The target is a glycosyl transferase family 1 domain-containing protein.

Target sequence: MKIAVLHAYPPEPDGLSIQGYLLYRGLKKIGIDCMPCHYNPSFQKQWVLSAYKPDVAIGIGSWTYTPNIVTSPQNNGVTPIPWFVANGWVANYHKILSELPLGFTTSQWVKDTFKRDGVDVKNYKVLPIGFDPEEIKPIPRTDPKIVCLREMLGVQPHEKMILTVGGDATSKGAQEMFKALAEIDKDFKDWKYVIKASESECAEGHNEEEDNLIDELELDRGKIVRLSGMYSHDFMAYLLSACDIYAAPSRLEGFGMIQMEANACGRPVISINVGGPVDTIVHGRTGFLAEVGETVKLHEEFAYEWMGFDADYKIKFDKPKVFAYRASIPDLVKYTKQLLTDDKLREEMGQNGYEHAMQNFQYPDVAKKAVGMIQETLGIE

Starting minibinder: MSEEEEIIKRLEKILEKVIELKSDDPDAKESKKIKKSLKEVLGEDGEIDYQKVLKLLIQILFSP

Structure prediction before any mutation:
């Protein structure tokens, strides 16, 4: 069997690029004849599809990239297998998506979202994103770089570090965490909240909302540390291993890669009982999943030319669709306080998280699962 | 001494640790580059912004 992996190649430090590269490396490690290629049209992509001539092309992306990760293989007699991370709804291509001989989704929730939006999902299989245990691993608290990092973040030895990471911290539930921490701070003060986020235009309005909310809640800004910018390849393992609790009660999450990586670093996770986190976190064992406190329903959403429409416009829905969630603040208060105050529980859940990640999400095992599903569904050897 | 002076001393100790973890020799090219970057952030007569300095040191320690 020959497999092309269509993704953001060469890899960059973003989730889709890492997802594709880990699959490619996993396929190589298990002895599969495979080749990586950028998903955008190019002479290189054409050469891979027409001259290397794989049996299948696994394309990494949201439905946004469906035309290129599906139609380019089809035009060259190569079976497309898109691997969708989709974070909300399916706007276009419902017939093409329904007729695929095999599709992957990163979680059961993504598959359910496709079904909700009118895709026939009979040929869709859930394939989780993997991690590399040599890159994402627990680093001891005595490591000089961990000691230095915690000190630079202003985390005192008796304080517990809570961490959220994402391009848009609000989408990862930082505002819900502020509300929970304002309540917790009334009777437990030995915490620091570190937020690593970008300053992209997509996050700009949310950054202002976050600052305003911190002021409205009268939270001590000295307890909230913001990081941005680009760091070394190994920084994520250090940052995750430096935290005591990873918290991402995400408003919308297709898989939850960083939640899984936090578990792989031996840290318990607080997230939400909907979306991708349901597949990655075992409630009460590797972390806590807060119930949904609020749903965001929309009667319309923007559609763009890059989604395959003639122009940008609004699609109106006959029935409002659920597009995002808000975690229960009472649950976040309860679970965060438990992990802040119970050292045994926190350490036990962190160890369980490590074991769970090592058992379920190692990148070679994910590649084996993908190959097995391809063989079973398509009969390719 | 003041709380600010104590924090400045702690910051200087962190700086020495970052230089040690990043460079084999304090007088090497890398060490000189780090010290130059820190001087630009500190300024000659400006107030010290601890959060900005600490973020710079994190970025230096974990830069490619």
């Amino acid at each position: 069997m020959k497999i092309a992996v269509l993704h953001a190649y060469p890899p960059e430090p973003d989730g889709l690029s890492i997802q594709g590269y880990l699959l490619y490396r996993g396929l190589k490690k298990i002895g599969i004849d495979c080749m990586p290629c950028h998903y955008n049209p190019s002479f290189q992509k054409q050469w891979v599809l027409s001259a290397y001539k794989p049996d299948v092309a696994i394309g990494i992306g949201s439905w946004t990239y469906t035309p290129n990760i599906v139609t380019s293989p089809q035009n060259n007699g190569v079976t497309p297998i898109p691997w969708f991370v989709a974070n909300g709804w399916v706007a276009n291509y419902h017939k093409i998506l329904s007729e695929l001989p095999l599709g992957f989704t990163t979680s059961q929730w993504v598959k359910d979202t496709f079904k909700r939006d009118g895709v026939d999902v009979k040929n869709y299989k859930v394939l989780p994103i993997g991690f590399d245990p040599e890159e994402i691993k627990p680093i001891p608290r005595t490591d000089p770089k961990i000691v230095c990092l915690r000190e630079m973040l202003g985390v005192q030895p008796h304080e517990k570090m809570i961490l959220t990471v994402g391009g848009d911290a609000t989408s990862k539930g930082a505002q819900e965490m502020f509300k929970a921490l304002a309540e917790i701070d009334k009777d437990f003060k030995d915490w620091k909240y570190v937020i690593k986020a970008s300053e992209s235009e997509c996050a700009e309005g949310h950054n202002e909302e976050e600052d305003n909310l911190i002021d409205e809640l009268e939270l001590d800004r000295g307890k909230i540390v913001r990081l941005s910018g680009m760091y070394s390849h190994d920084f994520m393992a250090y940052l995750l291993s430096a935290c005591d609790i990873y918290a991402a009660p995400s408003r919308l999450e297709g898989f939850g890669m960083i939640q899984m990586e936090a578990n792989a670093c031996g840290r318990p996770v607080i997230s939400i009982n909907v979306g991708g986190p349901v597949d990655t976190i075992v409630h009460g064992r590797t972390g806590f999943l807060a119930e949904v406190g609020e749903t965001v329903k929309l009667h319309e959403e923007f559609a763009y030319e890059w989604m395959g429409f003639d122009a940008d416009y609004k699609i109106k829905f006959d029935k409002p669709k659920v597009f995002a969630y808000r975690a229960s603040i009472p649950d976040l208060v309860k679970y965060t306080k438990q992990l802040l105050t119970d050292d045994k529980l926190r350490e036990e859940m962190g160890q369980n998280g490590y074991e769970h990640a090592m058992q379920n999400f190692q990148y070679p095992d994910v590649a084996k699962k993908a190959v097995g599903m391809i063989q079973e569904t398509l009969g390719i050897e | 001494m003041s709380e600010e002076e104590e924090i400045i001393k702690r910051l200087e100790k962190i700086l020495e640790k970052v230089i040690e973890l990043k460079s084999d020799d304090p007088d090497a090219k890398e060490s000189k580059k780090i010290k130059k970057s820190l001087k630009e952030v500190l300024g000659e007569d400006g107030e010290i912004d601890y959060q900005k300095v600490l973020k710079l040191l994190i970025q230096i320690l974990f830069s490619p």

Every structure and binding outcome here comes from computation rather than experiment.

## Variant 1: positions 59 and 61

Changing the binder's Gln59 to Phe and Leu61 to Phe renders it far less sticky toward the target in the prediction. Gln59 normally hydrogen-bonds to the backbone of target Met230 and rests on Tyr231, while Leu61 packs against target Lys145 and Cys148. The variant has no reliable pose, perhaps because the rings are too bulky, so the starting design remains the current lead.

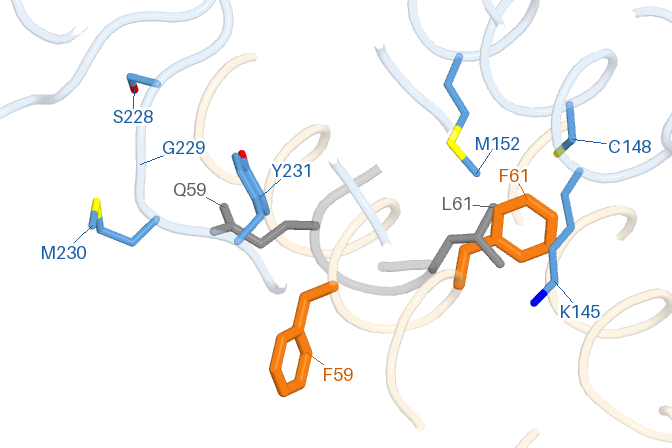
Gln59 to Phe and Leu61 to Phe near target Lys145, Cys148, Met230 and Tyr231, with old side chains gray, new ones orange and target residues blue. The close-ups each come from a single predicted structure, whose polar contacts are dashed; the text follows the consensus of the predictions, so the two can differ.

## Variant 2: positions 14 and 54

Swapping Ile14 to Phe and Leu54 to Ile is predicted to make a stronger binder. Both positions keep their target partners, Glu151 and Met152 for position 14 and Met152 for position 54, and the binder's Val18 now reaches Met152 too. A snugger hydrophobic pocket around that methionine may explain the gain. Both changes carry forward.

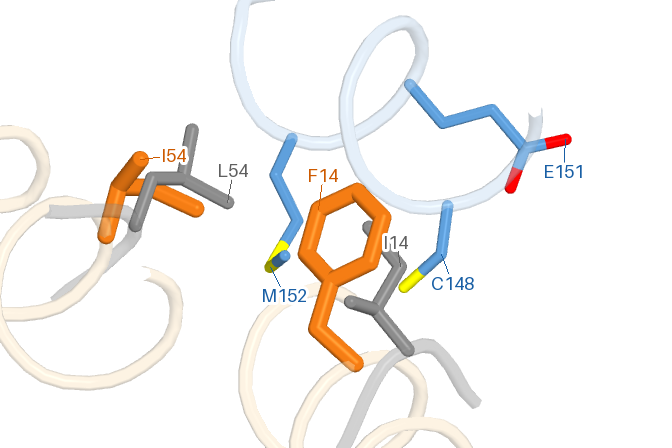
Ile14 to Phe and Leu54 to Ile beside target Cys148, Glu151 and Met152.

## Variant 3: positions 14 and 62

With Phe14 to Met and Phe62 to Gln, predicted binding falls far short of the current lead. Phe62, in the loop after the binder's third helix, packs against target Lys145, Leu149, Phe235 and Tyr238, while its backbone hydrogen-bonds to Ser232. Polar glutamine seems ill suited to this greasy patch, though position 14 also loses its ring. No dependable pose emerges.

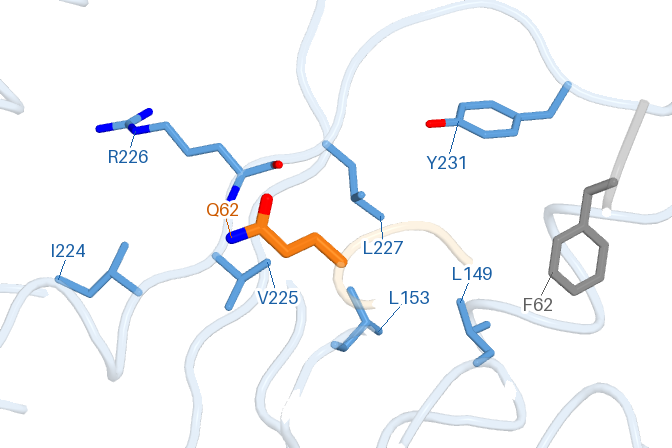
Phe62 to Gln, overlaid on the earlier design's pose, near target Leu149, Leu153 and Tyr231.

## Variant 4: positions 14 and 21

Changing Phe14 to Tyr and Leu21 to Tyr makes the modelled binder much less sticky. In the current lead, these first-helix residues cover target Glu151 and Met152, and Pro144 and Cys148, respectively. Burying hydroxyls or crowding position 21 could be costly, but the pose is too uncertain to tell.

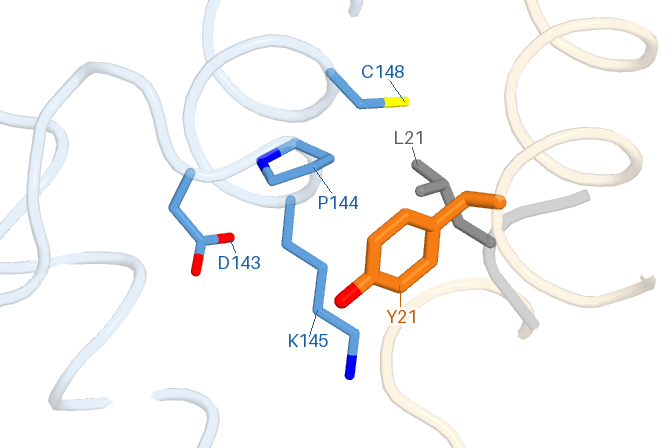
Leu21 to Tyr beside target Asp143, Pro144, Lys145 and Cys148.

## Variant 5: positions 17 and 58

Swapping Lys17 to Glu and Ile58 to Leu is expected to leave a weaker binder. Lys17's salt bridge with target Glu151 gives way to neighboring negative charges. Leu58 keeps target Leu149 and Met152 but loses Leu153, Tyr231 and Phe235. The binder's Leu57 picks up Met152, apparently too little compensation.

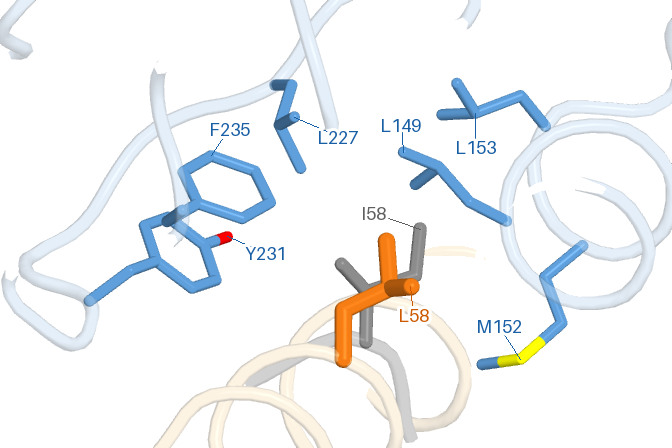
Ile58 to Leu among target Leu149, Met152, Leu153, Tyr231 and Phe235.

## Variant 6: positions 13 and 35

The Lys13 to Tyr, Lys35 to Arg variant outperforms the current lead in predicted binding. Neither lysine has a steady target contact. Tyr13 just grazes target Glu151, and Arg35, on the binder's second helix, finds no lasting partner, so the contacts explain little. Both changes are kept.

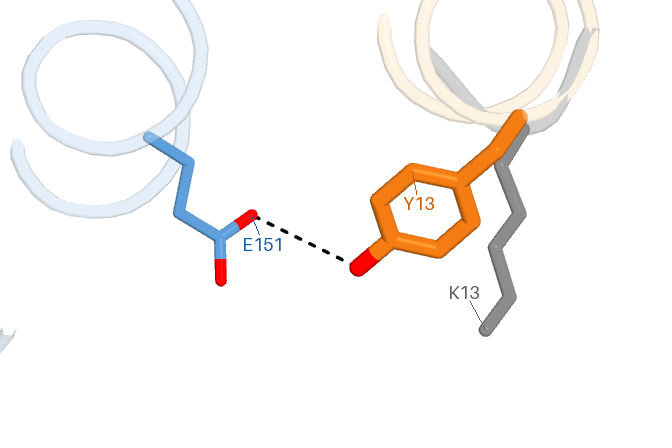
Lys13 to Tyr next to target Glu151.

## Variant 7: positions 58 and 62

Changing Ile58 to Leu and Phe62 to Glu is predicted to render the binder far less sticky. Both original residues press on target Leu149 and Phe235. Reshaping one and putting a charge in place of the other probably disrupts this hydrophobic center, and the variant cannot be placed with confidence.

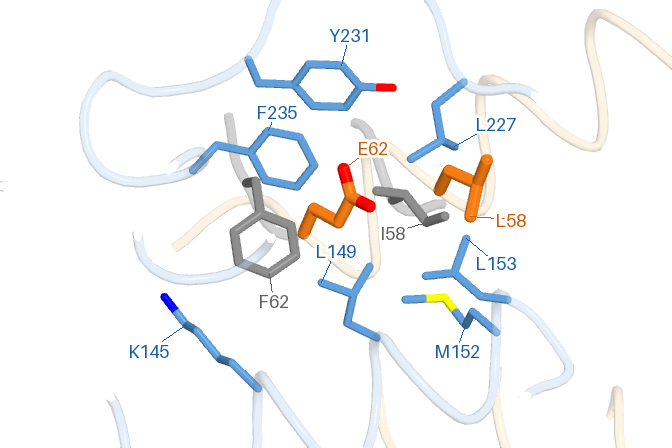
Ile58 to Leu and Phe62 to Glu, overlaid on the earlier design's pose, near target Lys145, Leu149, Tyr231 and Phe235.

## Variant 8: positions 61 and 62

Swapping Leu61 to Thr and Phe62 to Leu leaves a much weaker binder in the model, with no settled pose. Threonine offers less nonpolar surface to target Lys145 and Cys148, and leucine has no ring for Phe235 and Tyr238. Hydrophobicity alone may not suffice at position 62, although the two effects cannot be separated.

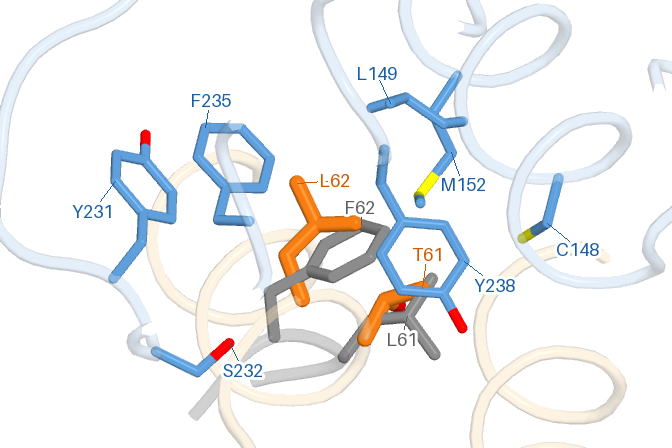
Leu61 to Thr and Phe62 to Leu, overlaid on the earlier design's pose, near target Cys148, Leu149, Phe235 and Tyr238.

## Variant 9: positions 17 and 57

With Lys17 to Pro and Leu57 to Phe, computed binding badly underperforms the current lead. Proline cannot form Lys17's salt bridge with target Glu151 and tends to kink helices. Leu57 only brushes target Met152, and a ring there might not fit. No trustworthy pose is available to distinguish these explanations.

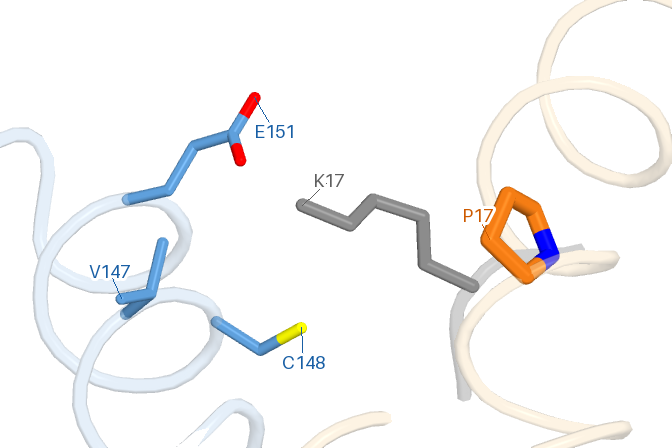
Lys17 to Pro beside target Val147, Cys148 and Glu151.

## Variant 10: positions 55 and 64

Changing Lys55 to Ile and Pro64 to Asn makes the binder stickier, according to the prediction. Lys55 skims target Arg226, while Ile55 also lightly meets Leu227, Ser228 and Tyr231. Removing a positive charge near an arginine may help, though these contacts are faint. The terminal residue 64 only grazes target Ser232, before and after. This becomes the current lead.

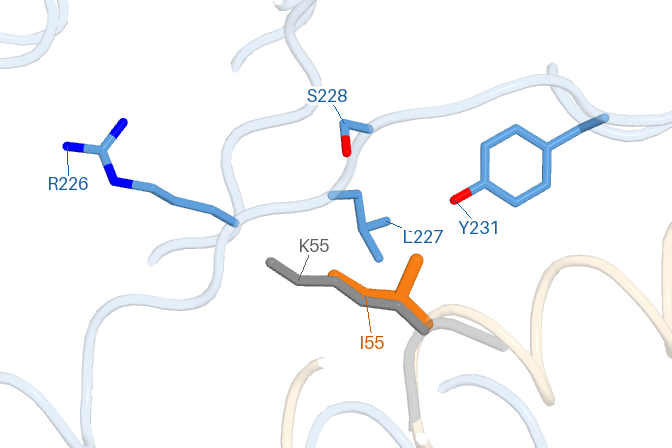
Lys55 to Ile near target Arg226, Leu227, Ser228 and Tyr231.

## Variant 11: positions 21 and 59

Swapping Leu21 to Phe and Gln59 to Leu is expected to give a far weaker binder. Phe21 adds target Lys145 to its Pro144 and Cys148 contacts, and Leu59 adds Gly229 to Tyr231. But the binder's Val18 loses target Met152, and its Leu61 loses Lys145 and Cys148. The new side chains seem to gain ground at the expense of established packing.

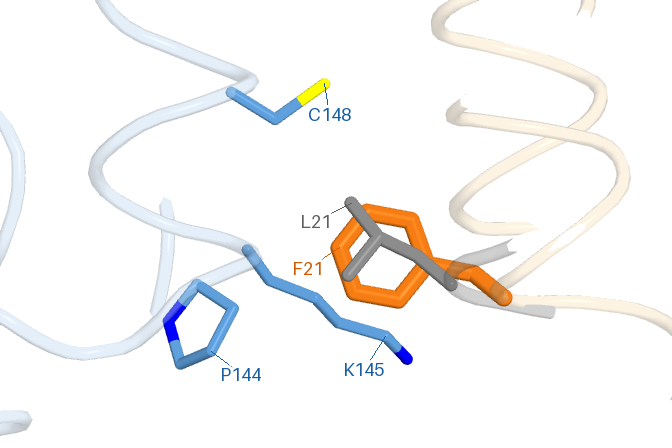
Leu21 to Phe against target Pro144, Lys145 and Cys148.

## Variant 12: positions 59 and 61

The Gln59 to Asn, Leu61 to Asp variant trails the current lead by a wide margin in predicted binding, and its pose is uncertain. The shorter asparagine may not reach target Tyr231. Aspartate might seem a match for target Lys145, but it replaces the nonpolar surface that packs against that residue and Cys148.

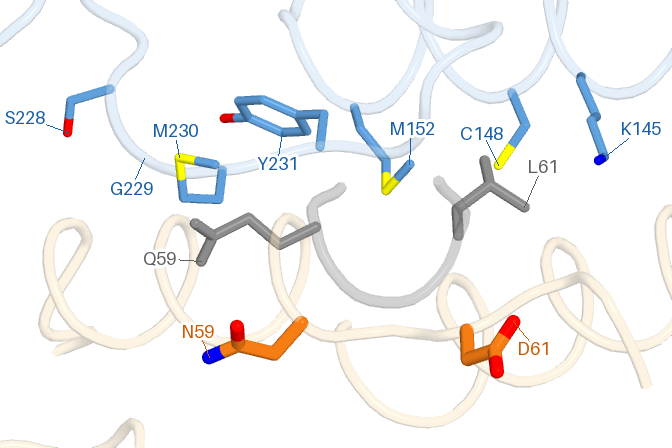
Gln59 to Asn and Leu61 to Asp, overlaid on the earlier design's pose, near target Lys145, Cys148 and Tyr231.

## Variant 13: positions 14 and 58

Changing Phe14 to Asn and Ile58 to Gln renders the modelled binder much less sticky, with no convincing pose. Both original side chains pack against target Met152, and Ile58 also fills the surrounding hydrophobic patch. Polar amides would probably give up water there for little return.

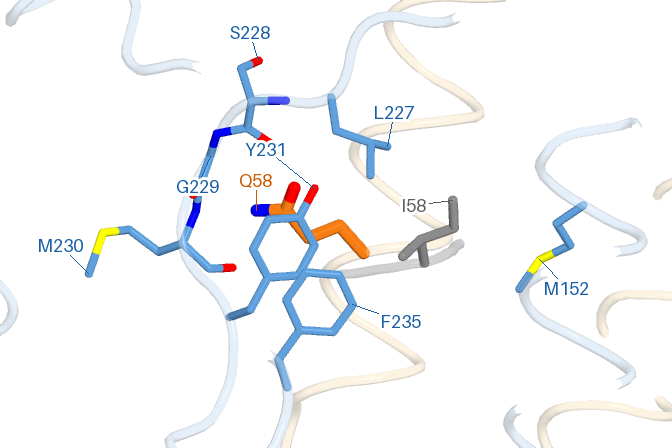
Ile58 to Gln, overlaid on the earlier design's pose, near target Met152, Tyr231 and Phe235.

## Variant 14: positions 55 and 58

Swapping Ile55 to His and Ile58 to Leu is predicted to leave a weaker binder. His55 turns glancing contacts into packing on target Ser228, Gly229 and Tyr231, with hydrogen bonds to Tyr231 and the Ser228 backbone. The binder's Leu57 also gains target Met152. Yet Leu58 again loses target Leu153 and Phe235, which may outweigh those additions.

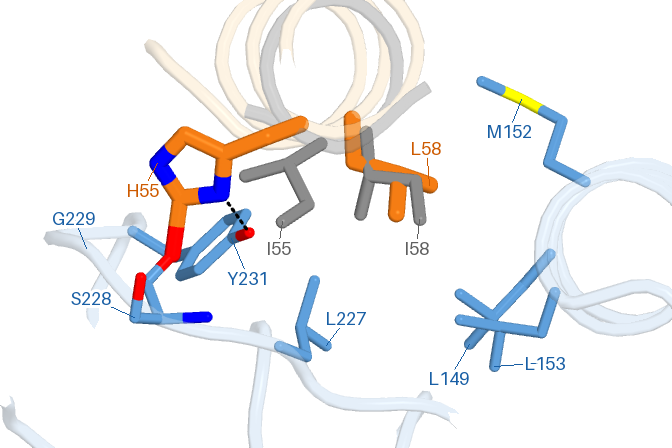
Ile55 to His and Ile58 to Leu near target Leu149, Leu153, Ser228 and Tyr231.

## What the predictions favor

The best design is variant 10, predicted to bind far better than the start and with a confidently modelled interface. It combines Lys13 to Tyr, Ile14 to Phe, Lys35 to Arg, Leu54 to Ile, Lys55 to Ile and Pro64 to Asn.

Final sequence: MSEEEEIIKRLEYFLEKVIELKSDDPDAKESKKIRKSLKEVLGEDGEIDYQKVIILLIQILFSN

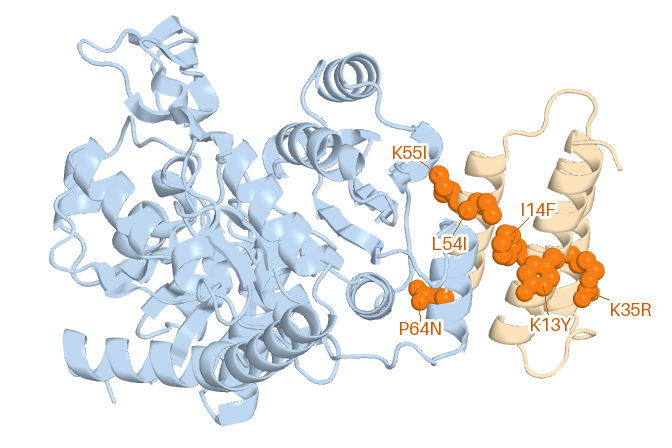
The final complex, with the target pale blue, the binder pale orange and side chains that differ from the start as orange spheres.

Since changes come in pairs, individual preferences are inferences. The predictions favor a hydrophobic center: isoleucine at binder position 58 against target Leu149, Met152, Leu153, Tyr231 and Phe235, and phenylalanine at 62 against Lys145, Leu149, Phe235 and Tyr238, with its backbone bonded to Ser232.

Around that center, the binder's Phe14, Val18 and Ile54 enclose target Met152, leucines at 21 and 61 cover Cys148, and Gln59 rests on Tyr231. At the edge, binder Tyr13 packs against and hydrogen-bonds to target Glu151 in the final model.

The predictions argue against polar or charged residues at binder positions 14, 58, 61 and 62, rings at 21 and 61, glutamate or proline at 17, and even the modest switch to leucine at 58.